# A minibinder against a DUF721 domain-containing protein

The binder covers a largely hydrophobic surface on the N-terminal helices of a DUF721 domain-containing protein from Endomicrobiia, bordered by basic side chains and neighbouring strands. Every structure and binding outcome described here is computed, not measured.

Target sequence: MSWTRSKEIISLLKNRLGLNEDFFAVRKIWEKEIGIDSIEISGYKSGTIFAQTESSAASFELTVRKEEIIKKLNQYIGNSKIKNIKVKIK

Starting binder, 63 residues: SLERRLKDALINDPPTSYRYNVLVAAYLVRNGEVDRARDFVADASRNPDVSDRAVRAMRRLLQ

Computed backbone of the complex, before any changes:
Amino acid sequence: MSWTRSKEIISLLKNRLGLNEDFFAVRKIWEKEIGIDSIEISGYKSGTIFAQTESSAASFELTVRKEEIIKKLNQYIGNSKIKNIKVKIK
Amino acid sequence: SLERRLKDALINDPPTSYRYNVLVAAYLVRNGEVDRARDFVADASRNPDVSDRAVRAMRRLLQ
């Protein structure tokens, strides 16, 4: 049925844009365990978490804590696939 | 940015919303994936929860 066509297209787009199942799992853990207000997780692709914020202070805190945060997130997901976090001020 | 707006819709909108569907179709067309856009719009037109207004907007993108 043509219904599977749309699901394939959306899955392809989500993967291309970093919005796959791993993204939602990472975002859920981020919201529970990482205490940096105003940071929004906007994608996850090829081991890199993409984050956005309007706050220079939050961006700086994330940058200072980057290695700690990556280690913690990898412990929760049970692997070492997360390599980096990139933050953009919006 | 079309890409940023599409991401927002994919995260926050239900898959039947006007914004979700129009942005998916627009992104596919802009990237030269017109056949995928036609398939997406065809499937959307068969979904009763996707408004006729959204379907018409998407069809205009394919012209």
């Amino acid at each position: 049925m043509s219904w599977t066509r749309s699901k394939e297209i959306i899955s392809l787009l989500k993967n291309r844009l970093g919005l796959n199942e791993d993204f939602f799992a990472v975002r859920k853990i981020w919201e529970k365990e990482i205490g940096i207000d105003s940071i929004e997780i906007s994608g996850y692709k090829s081991g890199t978490i993409f984050a956005q914020t309007e706050s220079s202070a939050a961006s700086f805190e994330l940058t200072v804590r980057k290695e700690e945060i990556i280690k913690k997130l990898n412990q929760y997901i049970g692997n070492s696939k997360i390599k980096n976090i990139k933050v953009k001020i919006k | 940015s079309l890409e940023r707006r599409l991401k927002d819709a994919l995260i926050n909108d239900p898959p039947t919303s006007y914004r979700y569907n129009v942005l998916v179709a627009a992104y596919l067309v802009r990237n030269g994936e017109v056949d995928r856009a036609r398939d997406f719009v065809a499937d959307a037109s068969r979904n009763p929860d996707v408004s006729d207004r959204a379907v018409r907007a998407m069809r205009r993108l394919l012209q």

Each trial mutates the baseline, the best binder so far, which is initially the starting design. Residues belong to the binder unless marked as the target's.

## The face around target L13 and its edges

Trial 1 is D8S+E33D. D8 in helix 1 has no persistent target contact, while loop residue E33 forms a salt bridge with target R16. The variant ranks about level, so the baseline stays. Neither new residue engages the target, and R4 loses its hydrogen bond to target Q52. Aspartate is probably too short for the salt bridge, which appears dispensable here.

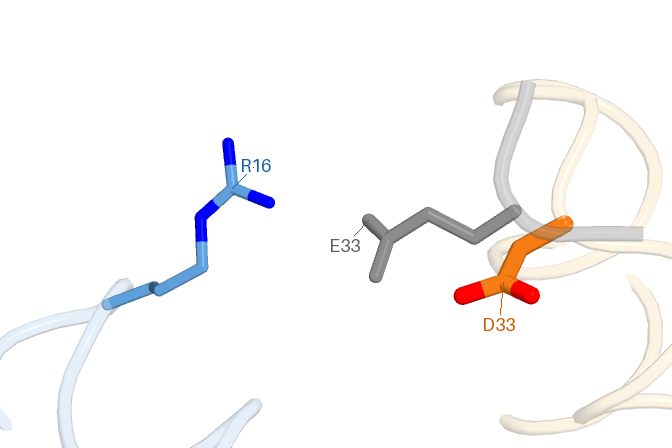
E33D beside target R16, with the old side chain gray, the new one orange and target residues blue. These views use one predicted model apiece and draw its polar contacts as dashes; the text goes by what most predictions agree on, which may be fewer bonds.

Trial 2, L6P+L28F, replaces leucines in helices 1 and 2 that rest on target L17 and L13, respectively. It ranks far worse, with no reliable binding geometry. Proline may break helix 1, or phenylalanine may crowd the interface.

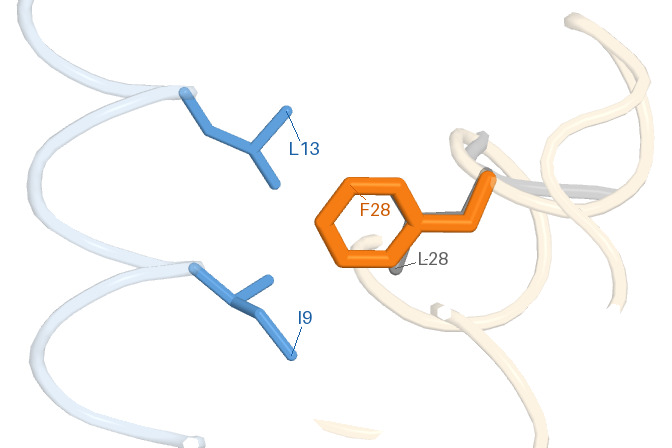
L28F overlaid on the earlier pose, near target I9 and L13.

Trial 3 makes R4Q+K7S in helix 1. R4 hydrogen-bonds to target Q52 and lies against the similarly charged target K90; K7 leans on target L17 and L19. The ranking hardly moves, and neither mutation is kept. Q4 retains the hydrogen bond, while S7 only grazes the target. Reduced repulsion might offset lost packing.

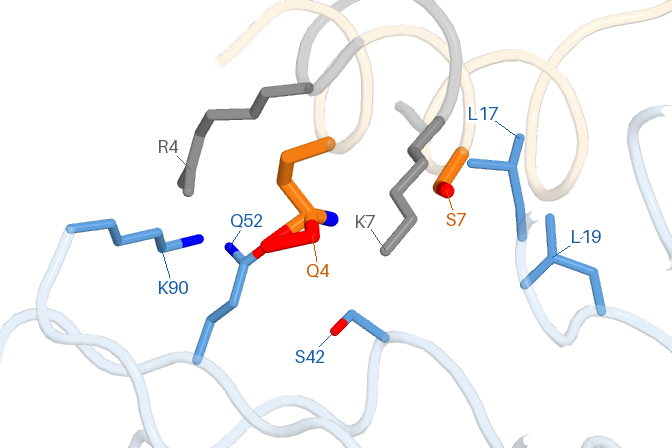
R4Q+K7S with target L17, L19, S42, Q52 and K90.

In trial 4, L10Q+L28V changes leucines that contact target L19 and L13, respectively. The pair comes out far behind in the prediction, and its placement is uncertain. A polar amide and a shorter side chain could each weaken hydrophobic packing.

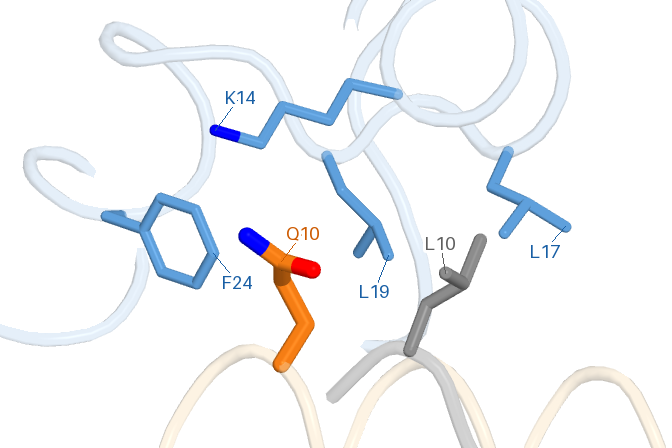
L10Q among target K14, L17, L19 and F24.

Trial 5, R4D+I11L, alters the arginine beside target Q52 and K90 and a helix 1 isoleucine touching target L19 and F23. It roughly ties with the baseline and is set aside. D4 forms a salt bridge with target K88 and L11 additionally reaches target F24, but these contacts bring no evident gain.

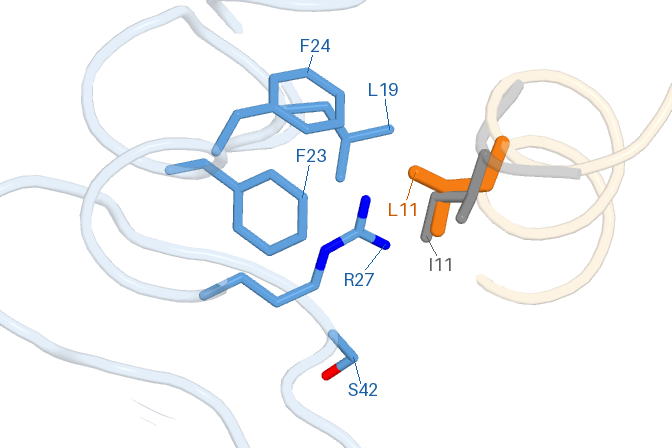
I11L with target L19, F23, F24, R27 and S42.

Trial 6 is V24Y+E33W. V24 in helix 2 sits against target I10, and E33 pairs with target R16. This design ranks far worse and cannot be placed reliably. Either aromatic ring could be too bulky for its site.

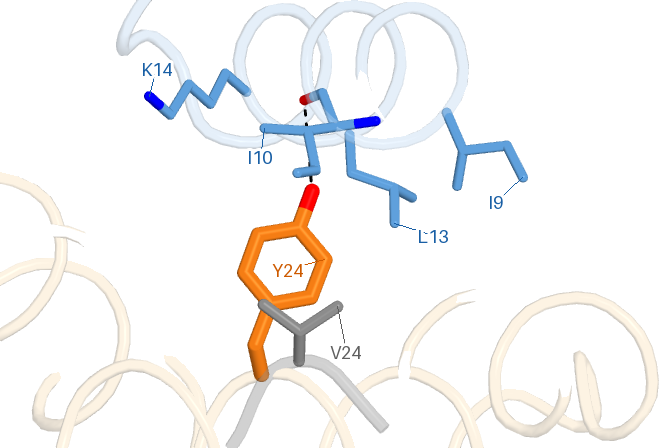
V24Y near target I9, I10, L13 and K14.

Trial 7, E3K+L28K, puts lysines at positions touching target L17 and L13, respectively. The rank is essentially unchanged, and the baseline stands. K3 still meets target L17. K28 approaches the positive target R16, while L6 and L10 take up contact with target L13 and K7 hydrogen-bonds to the backbone of target S42. These adjustments may compensate for the missing leucine.

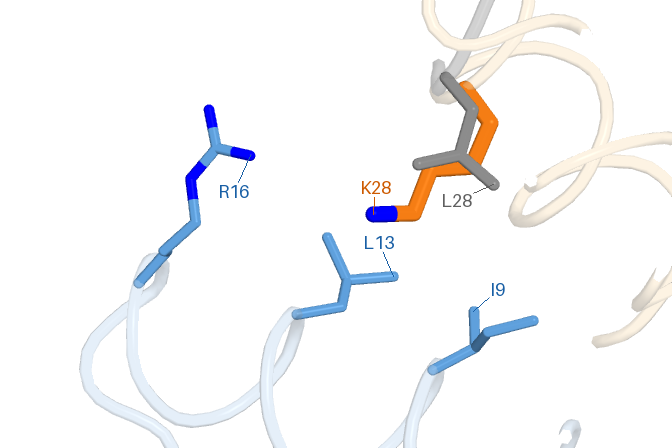
L28K with target I9, L13 and R16.

Trial 8, V24F+E33Q, again changes the partners of target I10 and R16. It falls far behind in the prediction, without a dependable pose. Since trial 1 tolerates losing the salt bridge, the ring at position 24 is the likelier cause.

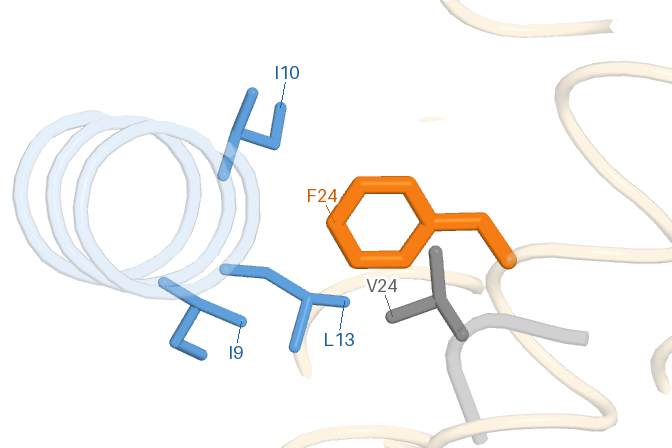
V24F beside target I9, I10 and L13.

Trial 9 makes Y20F+V29L in helix 2, where Y20 touches target I10 and V29 has no lasting target partner. The result is about even, and neither is retained. F20 keeps the contact, suggesting that the hydroxyl is unnecessary. V24 loses touch with target I10, and R4 its bond to target Q52 and packing against target K90, at no apparent cost.

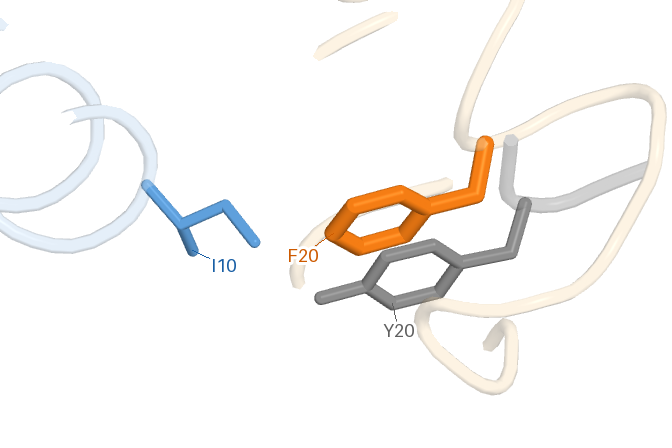
Y20F next to target I10.

Trial 10, R4H+L28V, replaces the arginine at target Q52 and K90 and the leucine on target L13. It ranks alongside the baseline, which remains in place. H4 preserves the hydrogen bond and V28 the hydrophobic contact. This tolerance of valine points to L10Q as the probable liability in trial 4.

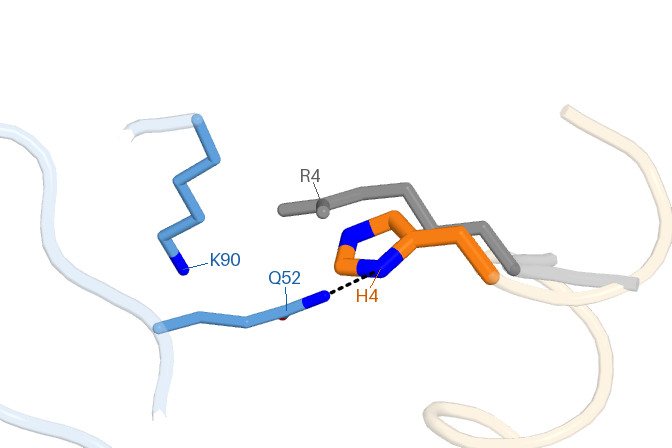
R4H with target Q52 and K90.

## Helices 1 and 3 at target L19 and S6

Trial 11 is K7F+D43E. K7 lies across target L17 and L19, while D43 in helix 3 hydrogen-bonds to the backbone and side chain of target S6. The variant ranks far worse, and no trustworthy complex emerges. The longer glutamate may misalign those bonds, though a poorly fitting F7 is also plausible.

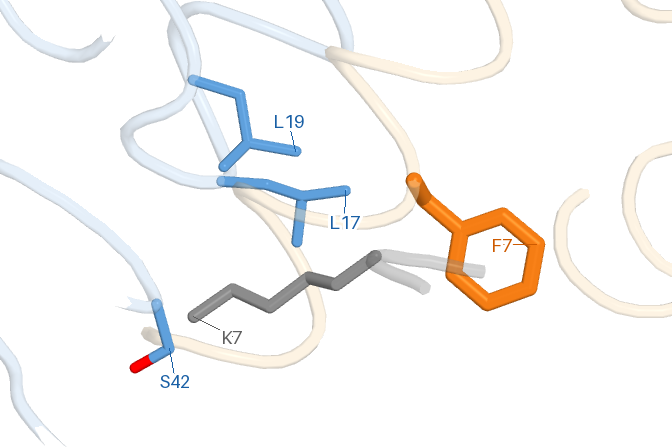
K7F overlaid on the earlier pose, with target L17, L19 and S42.

Trial 12, L10Y+F40Y, changes the leucine on target L19 and a helix 3 ring covering target S6, I9 and I10. It comes out far behind, its position on the target unresolved. Either tyrosine could force extra bulk and a hydroxyl into a nonpolar site.

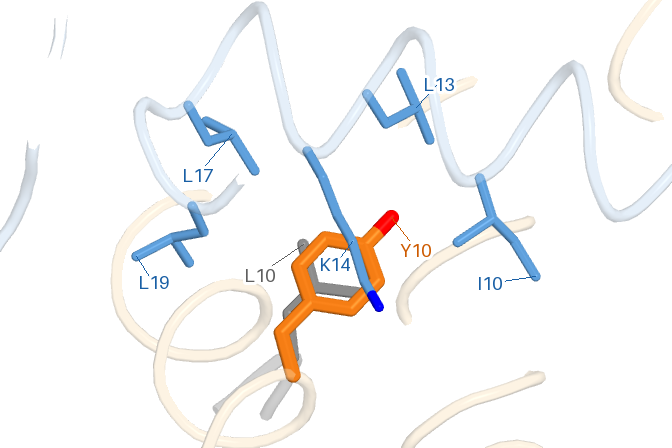
L10Y among target I10, L13, K14, L17 and L19.

Trial 13 combines K7Q+I11L. K7 contacts target L17 and L19, and I11 contacts target L19 and F23. The design ranks better and becomes the baseline. The binder shifts, setting Q7 against target F23 and F24 with hydrogen bonds to target R27 and the backbone of target I41. L11 rests on target F24, S1 bonds to target E40, and R4 leaves target Q52 and K90 for target R27. Glutamine's neutral amide both donates and accepts hydrogen bonds, which may suit this site. I11L brings no gain in trial 5, so Q7 likely matters, although the two may cooperate.

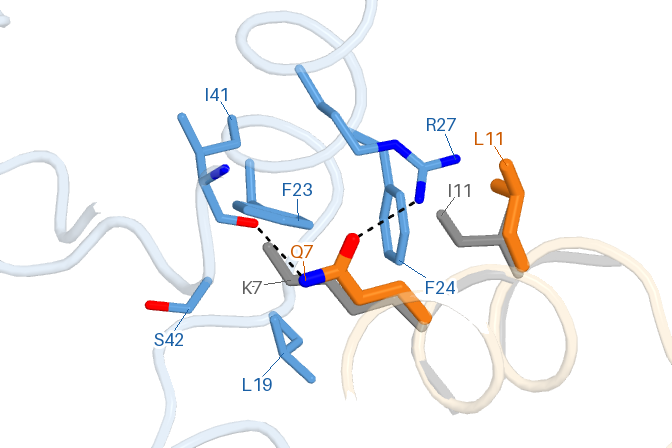
K7Q+I11L with target L19, F23, F24, R27, I41 and S42, the old binder overlaid on the new pose.

## Contacts around target I10, R16 and F24

Trial 14, V24W+Y27S, alters the valine on target I10 and a helix 2 tyrosine spanning target L13 and L17. It ranks far worse than the new baseline and lacks a credible pose. Bulk at position 24 is again suspect, but removing the Y27 ring may also cost packing.

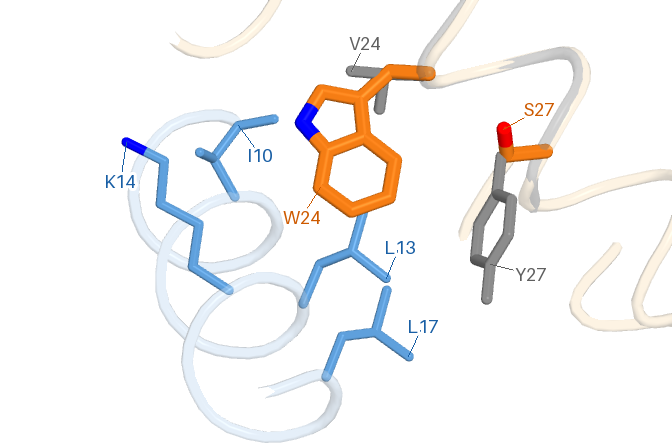
V24W+Y27S overlaid on the earlier pose, with target I10, L13, K14 and L17.

Trial 15, L11M+E33A, replaces the partners of target F24 and R16. The pair comes out behind in the prediction. M11 still touches target F24, but A33 makes no lasting contact and R36 slips off target I9. Given trial 1, the lost salt bridge is a doubtful explanation by itself; methionine's flexibility may contribute.

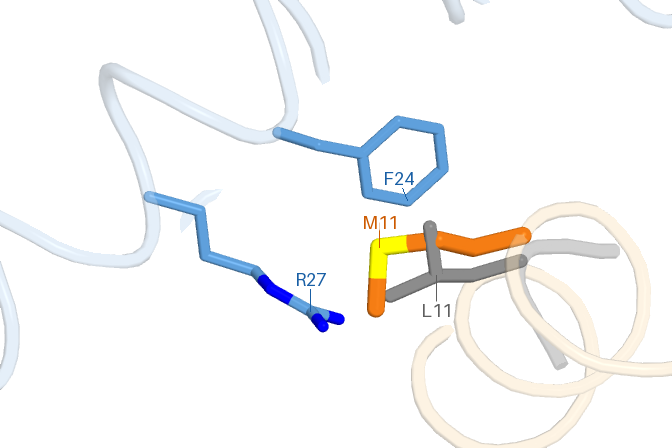
L11M beside target F24 and R27.

Trial 16 is Q7K+D39E. Q7 bonds to target R27 and I41, and D39 in helix 3 lies against target R5. This variant ranks worse. K7 returns to target L17 and L19, and S1 loses its bond to target E40, while E39 gains a salt bridge with target R5. Losing the glutamine network probably outweighs that gain.

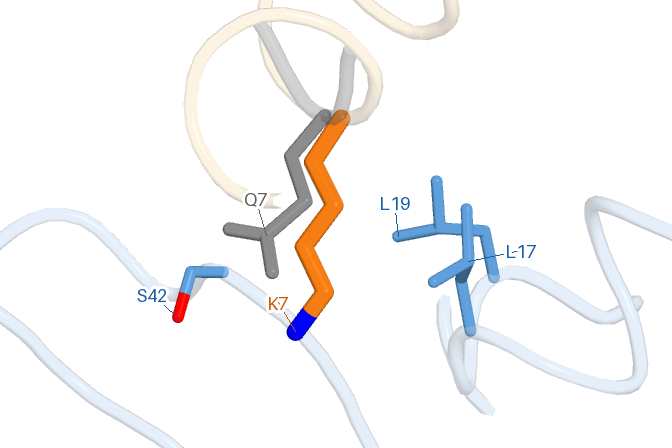
Q7K with target L17, L19 and S42, the old binder overlaid on the new pose.

In trial 17, L11Y+V24K changes the residues resting on target F24 and I10, respectively. The prediction puts it far behind, with no convincing arrangement. Lysine may bury a charge on the hydrophobic face, and tyrosine may overfill position 11.

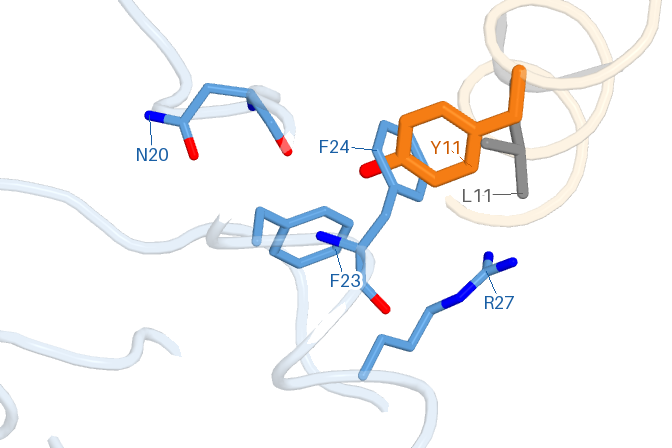
L11Y overlaid on the earlier pose, with target N20, F23, F24 and R27.

Trial 18 makes R4N+F40Q. R4 lies along target R27 and forms a salt bridge with target E31; F40 covers target S6, I9 and I10. The design ranks far worse. In a shifted pose, N4 merely brushes target K88 and Q7 leaves target F23 and F24. Q40 hydrogen-bonds to target S6 but no longer reaches target I10. Losing either the ring or the salt bridge could be responsible.

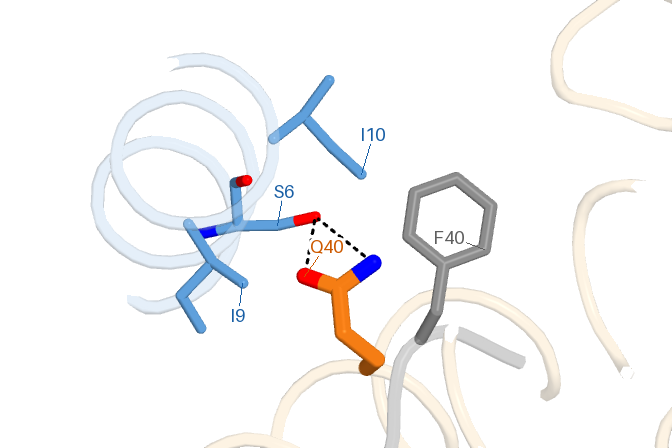
F40Q with target S6, I9 and I10.

Trial 19 is E33Y+R36V. E33 pairs with target R16, while R36 in helix 3 touches target I9 and holds a positive charge near that same arginine. The variant comes out ahead, and both mutations are kept. Y33 hydrogen-bonds to target R16, V36 maintains contact with target I9, and loop residues N47 and P48 now meet target W3. Valine plausibly removes repulsion while preserving packing, but neither mutation is tested alone.

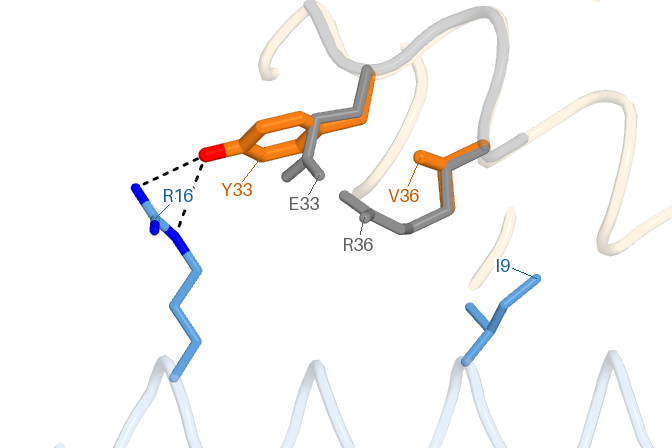
E33Y+R36V with target I9 and R16.

## The whole interface

The best design overall carries K7Q+I11L+E33Y+R36V. It ranks far better than the start, and its interface is predicted with confidence.

Final binder: SLERRLQDALLNDPPTSYRYNVLVAAYLVRNGYVDVARDFVADASRNPDVSDRAVRAMRRLLQ

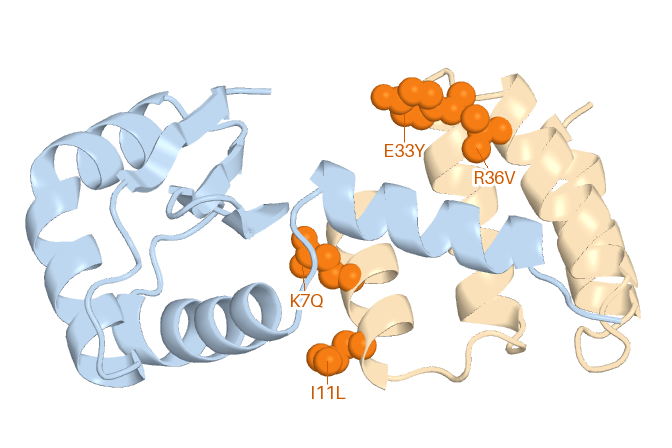
The final complex, with the target pale blue, the binder pale orange and side chains that differ from the start as orange spheres.

The predictions favor a hydrophobic centre over the target's first helix: F40 across target S6, I9 and I10, a small nonpolar V24 and an aromatic residue 20 at target I10, Y27 over target L13 and L17, and leucine at position 10. Position 28 is more permissive, accepting valine or lysine.

At the edges, they favor Q7 bonding to target R27 and the target I41 backbone, together with L11 on target F24. Near target R16 they prefer the uncharged pair Y33 and V36. D43 anchors at target S6, and salt bridges join E3, R4, D8 and D39 to target K90, E31, R27 and R5, respectively.

Because the mutations come in pairs, individual liabilities remain inferences. The clearest things to avoid are large residues at position 24 and polar replacements for L10 or F40. Proline in helix 1, a small residue at 27 and longer side chains at 11 or 43 also appear only in designs that rank worse.